How does a nanobody grip a surface where water-shy side chains lie among acidic ones? This site on Clan AA aspartic protease poses that problem: a binder has to cover nonpolar groups while leaving the nearby carboxylates either water or a polar partner.

Target sequence: MRTLITGKVVDFVPTFGAHMDGKCLILNEEGDFEITVDTGFNGGIAIPLEMMDKMDMEFFGYDTFTLATGDIVELPMFMGKVILDDYESKTWFIPGDSLLGMSFLSTVGSILCFDFENETVELRR

Starting nanobody (VHH): QVQLQESGGGLVQPGGSLRLSCAASGFTFSKSFMGWVRQAPGEGREWVSAITPYKGKAYYADSVKGRFTIARDNVKNTLYLLMDSLKSDDTAVYYCARYGSYTSDPEYSRRYWGQGTQVTVSS

Every structure and outcome here comes from computation, and nothing has been measured. Residues are numbered sequentially along each chain, not by an antibody scheme. Substitutions are always in the binder, and each variant is compared with the template, the best design so far.

## Variant 1: G100→P

Q: G100 in CDR3 only grazes target E74, L75, P76 and P95. What does G100→P do?

A: The variant is expected to be a much weaker binder and is dropped. No reliable complex emerges, but proline's ring may demand space or a backbone shape that this loop cannot offer.

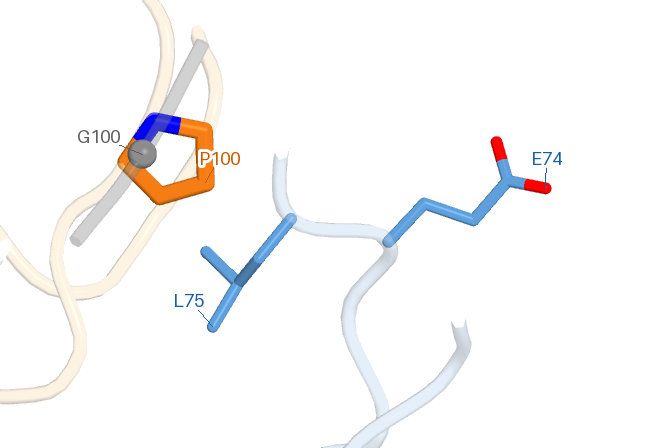
G100→P beside target E74 and L75, with the old side chain in gray, the new one in orange and target residues in blue. These views use one predicted model apiece and draw its polar contacts as dashes; the text follows the consensus of the predictions, so the two can differ.

## Variant 2: Y59→F

Q: The binder's Y59, in CDR2, rests against target F59 and F78. What follows when Y59→F removes its hydroxyl?

A: This is predicted to be deleterious, so tyrosine stays. The binding geometry becomes uncertain, leaving no contacts to explain the result.

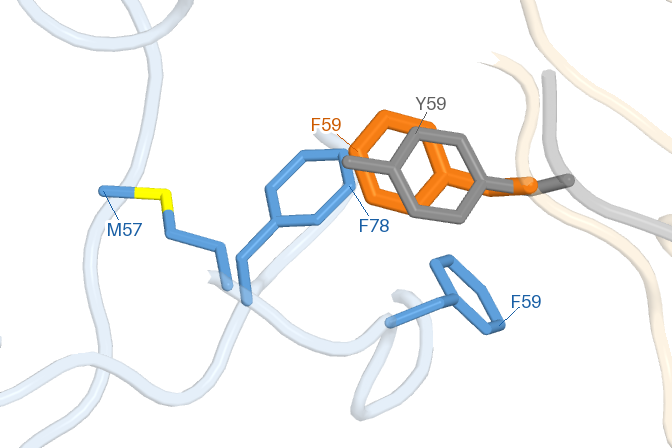
Y59→F with target M57, F59 and F78.

## Variant 3: K31→Y

Q: K31 in CDR1 makes marginal contact with target L49. How does K31→Y fare?

A: It is expected to hurt badly and is discarded. The binder cannot be placed with confidence, so it is unclear whether the lost charge or the added ring matters.

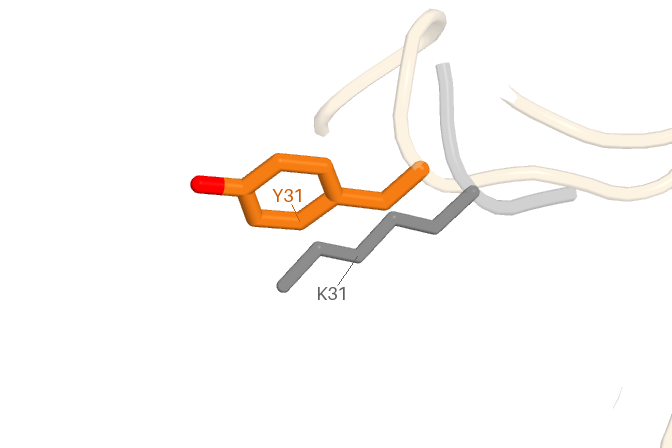
K31→Y, with no target residue near enough to be drawn.

## Variant 4: F33→L

Q: F33 in CDR1 lies against target L49, F59, P76 and F78. What comes of the smaller side chain in F33→L?

A: The variant is predicted to bind more tightly and becomes the template. Leucine keeps target L49, P76 and F78 while giving up F59. A branched aliphatic group may fit this nonpolar patch more comfortably than a rigid ring, despite touching less of it.

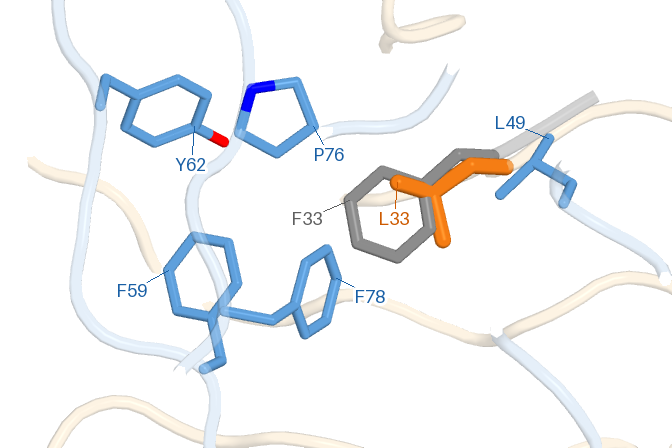
F33→L among target L49, F59, Y62, P76 and F78.

## Variant 5: S101→I

Q: S101 in CDR3 sits against target P95. Does S101→I change anything?

A: The substitution is predicted to be neutral and is not kept. Isoleucine reaches target G96 as well as P95, but the extra contact apparently adds little.

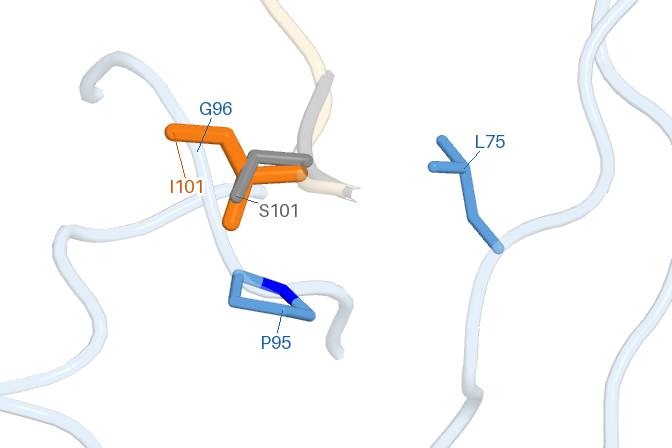
S101→I near target L75, P95 and G96.

## Variant 6: G56→R

Q: G56 in CDR2 just brushes target D53. What does the positive charge of G56→R bring?

A: Predicted binding is about the same, and the template stands. Arginine also only brushes D53 and forms no salt bridge, so its charge probably stays in water.

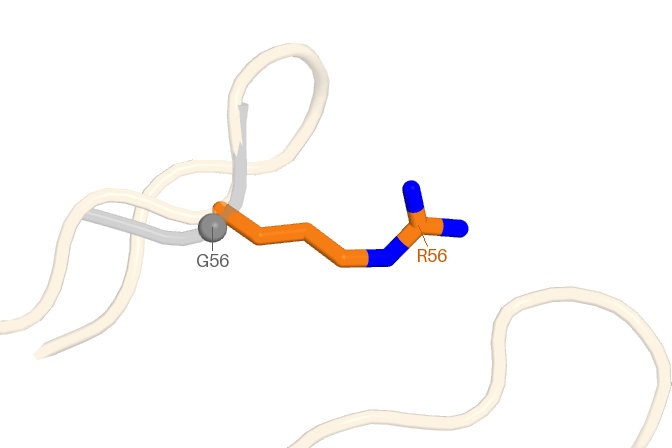
G56→R, with no target residue close enough to show.

## Variant 7: K55→G

Q: K55 in CDR2 leans on target D53 and hydrogen-bonds to it through the backbone. What happens with K55→G?

A: It is expected neither to help nor to hurt, and lysine remains. The backbone bond survives, which may explain why the side chain is dispensable. Elsewhere, binder T103 gains a hydrogen bond to target D97, while binder L33 and Y59 lose contact with target P76 and F59, respectively.

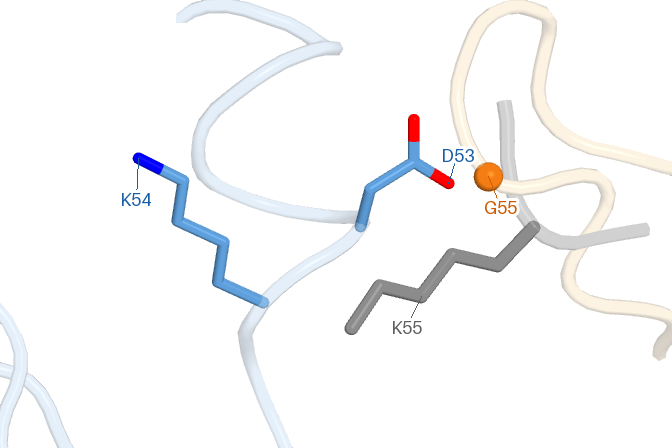
K55→G beside target D53 and K54.

## Variant 8: R110→K

Q: R110 in CDR3 forms a salt bridge with target D71. How does R110→K, with the same charge, compare?

A: The swap is predicted to be neutral and is not adopted. Lysine makes no lasting contact with the target, suggesting that this bridge contributes little, as is common for exposed ion pairs.

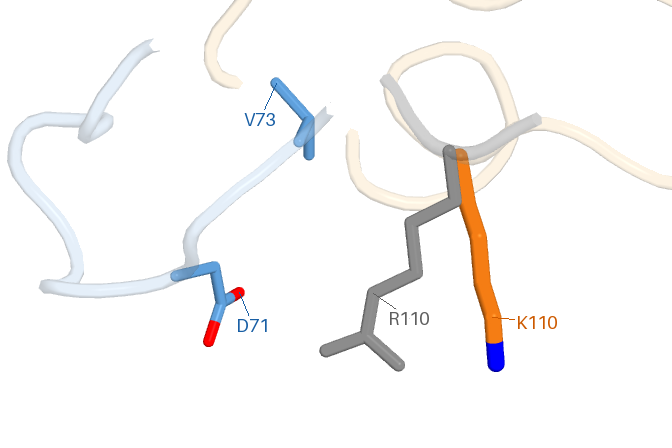
R110→K with target D71 and V73.

## Variant 9: Y54→S + Y99→F

Q: Y54 in CDR2 covers target L49, E50 and D53, with a backbone hydrogen bond to D53. Y99 in CDR3 touches target P76. What does Y54→S + Y99→F do?

A: The pair is expected to give a weaker binder and is set aside. Binder F99 still meets P76, but S54 hardly reaches D53. Binder K57 loses its bond to the D53 backbone, although binder Y59 picks up target M57. Losing the ring at position 54 is the likelier cause, but neither substitution is tested alone.

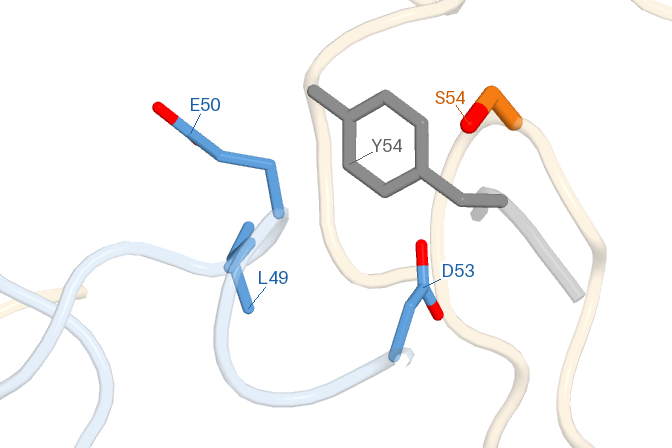
Y54→S near target L49, E50 and D53.

## Variant 10: K57→V + Y59→F

Q: In CDR2, K57 hydrogen-bonds to the backbone of target D53 and M55, and Y59 contacts target F59 and F78. What about K57→V + Y59→F?

A: Binding is expected to be essentially unchanged, so neither is kept. Valine loses those bonds, and the new phenylalanine retains only target F78. Binder T52 stops packing against target D53, while binder T103 bonds to target D97. Since Y59→F alone is predicted to hurt the starting design, its effect seems to depend on the surrounding residues.

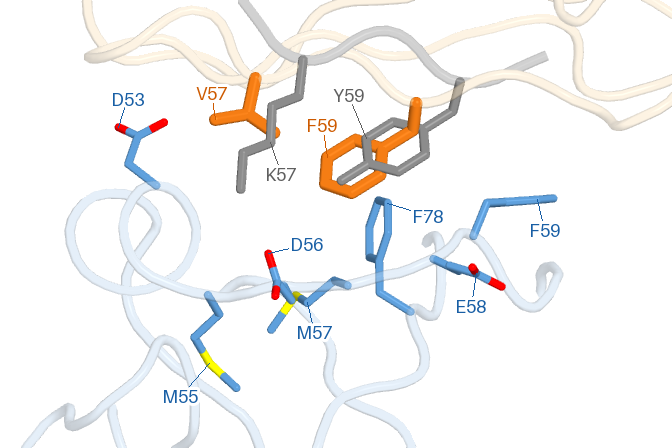
K57→V + Y59→F with target D53, M55, D56, M57, E58, F59 and F78.

## Variant 11: Y99→F + S101→V

Q: In CDR3, Y99 rests on target P76 and S101 on target P95. What results when Y99→F + S101→V removes both hydroxyls?

A: The combination is predicted to be beneficial, and both join the template. Binder F99 touches target F59 as well as P76, and V101 stays on P95. Less polar side chains are plausibly easier to bury here, though neither substitution can be credited separately.

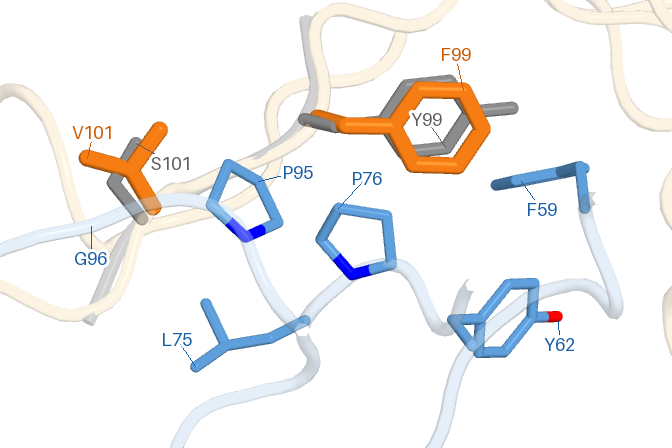
Y99→F + S101→V among target F59, Y62, L75, P76, P95 and G96.

## Variant 12: R111→D

Q: R111 in CDR3 lies against target E74 and forms a salt bridge with it. What does the charge reversal R111→D do?

A: This variant is predicted to bind far more weakly, so arginine stays. Aspartate scarcely meets E74 and probably repels it. Binder L33 and F99 also lose target P76, and binder A50 loses target F59. New contacts from binder Y59 to target M57 and binder V101 to target G96 apparently cannot compensate.

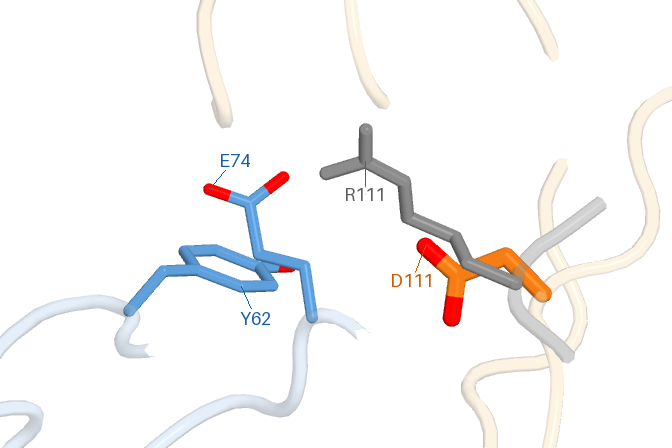
R111→D beside target Y62 and E74.

## Variant 13: K57→S

Q: K57 in CDR2 donates hydrogen bonds to the backbone of target D53 and M55. How does K57→S fare?

A: A neutral effect is predicted, and the template is unchanged. Serine only skims D53, and binder Y59 slips off target E58. As with valine here, the lysine's bonds seem expendable, perhaps because water replaces them.

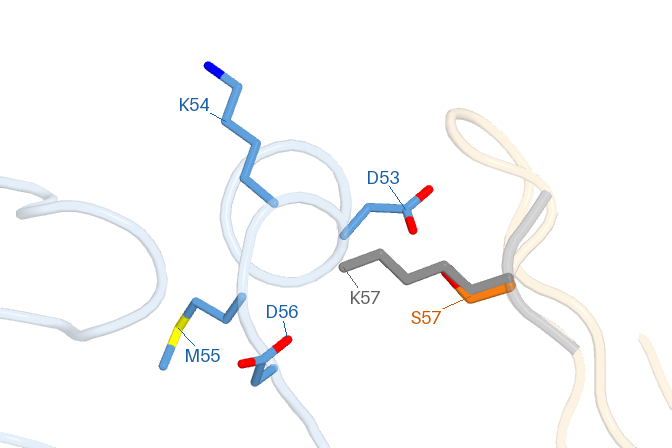
K57→S near target D53, K54, M55 and D56.

## Variant 14: V101→I + S109→H

Q: In CDR3, V101 contacts target P95, while S109 lightly touches target L67, V73, E74 and L75. What follows from enlarging both, with V101→I + S109→H?

A: The pair is expected to hurt and is dropped. Yet isoleucine adds target L49, histidine settles against target L67 and V73, and binder T103 bonds to target D97. These gains do not explain the outcome, though crowding or burial of histidine's polar ring might.

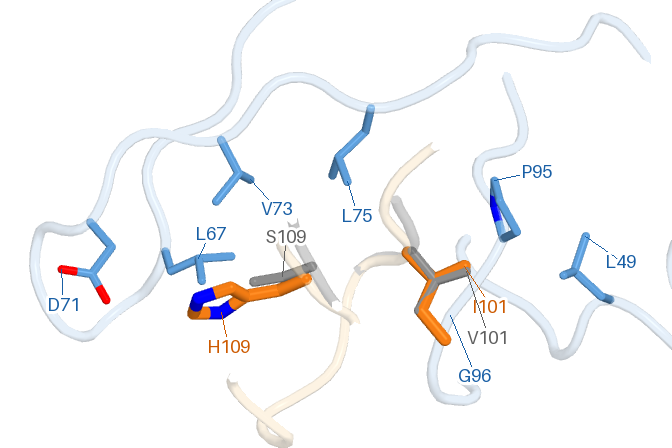
V101→I + S109→H with target L49, L67, D71, V73, L75, P95 and G96.

## Variant 15: L33→P + S109→E

Q: L33 in CDR1 sits on target P76 and F78, and S109 in CDR3 grazes target L67, V73, E74 and L75. What does L33→P + S109→E give?

A: A much weaker binder is expected, and neither is retained. No dependable binding arrangement is found. Proline could distort CDR1, and glutamate could be repelled by E74, but their effects cannot be separated.

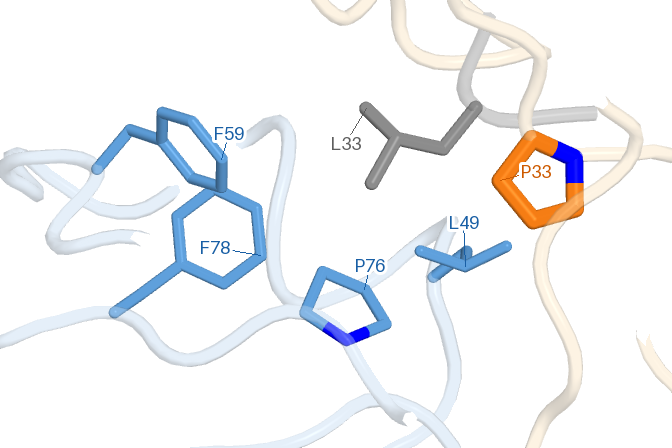
L33→P among target L49, F59, P76 and F78.

## Variant 16: G100→Q

Q: G100 in CDR3 is in faint contact with target E74, L75, P76 and P95. What does the flexible side chain of G100→Q do?

A: It is predicted to be strongly deleterious, so glycine remains. Glutamine nevertheless touches target V73 and L75 and bonds to the E74 backbone. Binder F99 gains target Y62, and binder T103 and S104 bond to target D97. The contacts do not account for the result. Taken with proline, it suggests that the loop needs glycine's small size or backbone freedom.

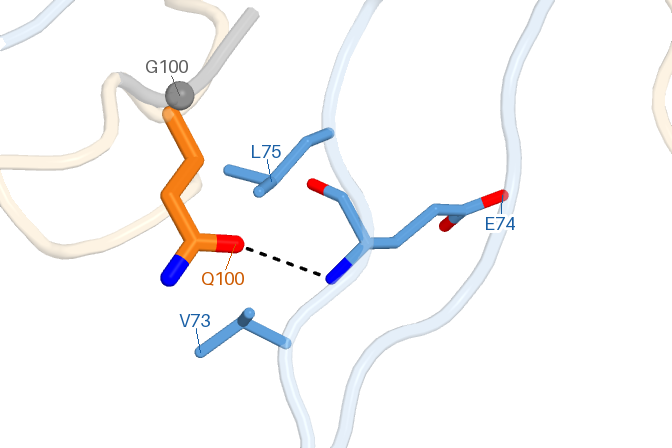
G100→Q beside target V73, E74 and L75.

## Variant 17: S109→L

Q: S109 in CDR3 sits loosely beside target L67, V73, E74 and L75. How does S109→L compare?

A: This variant is expected to be a stronger binder and becomes the template. Leucine rests against target V73, and binder T103 bonds to target D97. That bond also appears in neutral and deleterious variants, so the nonpolar contact, made without histidine's polarity or glutamate's charge, is the likelier reason.

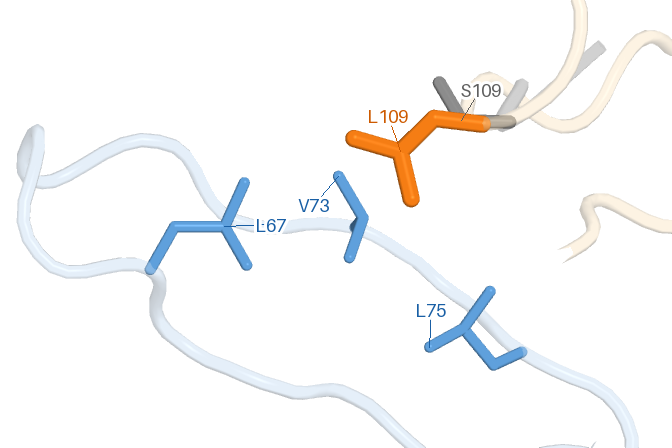
S109→L near target L67, V73 and L75.

## What this target asks of a binder

The best design carries F33→L + Y99→F + S101→V + S109→L and is predicted to bind far more tightly than the starting nanobody, with a confidently modelled interface.

Its sequence: QVQLQESGGGLVQPGGSLRLSCAASGFTFSKSLMGWVRQAPGEGREWVSAITPYKGKAYYADSVKGRFTIARDNVKNTLYLLMDSLKSDDTAVYYCARFGVYTSDPEYLRRYWGQGTQVTVSS

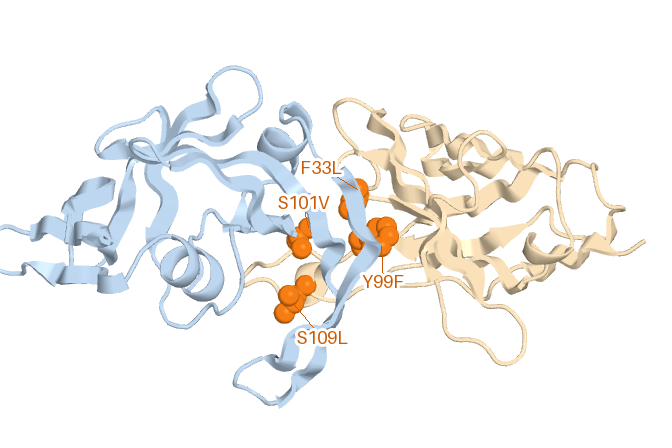
The whole final complex, with the target in pale blue, the binder in pale orange and side chains that differ from the start as orange spheres.

The predictions favor well-fitted nonpolar side chains: binder L33 against target L49, P76 and F78, binder L109 against target V73, and the binder pair F99 and V101 over target F59, Y62, P76 and P95. They also favor glycine at binder position 100, arginine at 111 facing target E74, and probably tyrosine at 54 against the target helix bearing D53.

Other binder residues carry the modelled interface but are never varied. W47 covers target F59 through Y62, T52 bonds to target D53, and Y102 nestles among target F41, L75, I94 and L99 while making backbone bonds to P95 and D97.

Binder positions 55, 56, 57 and 110 tolerate the replacements tried, while tyrosine is the safer choice at 59. The predictions argue against tyrosine at 31, proline or glutamine at 100, an acid at 111, and the pairs L33→P + S109→E and V101→I + S109→H. Extra contacts alone are a poor guide to predicted affinity here, and fit and polarity appear to matter more.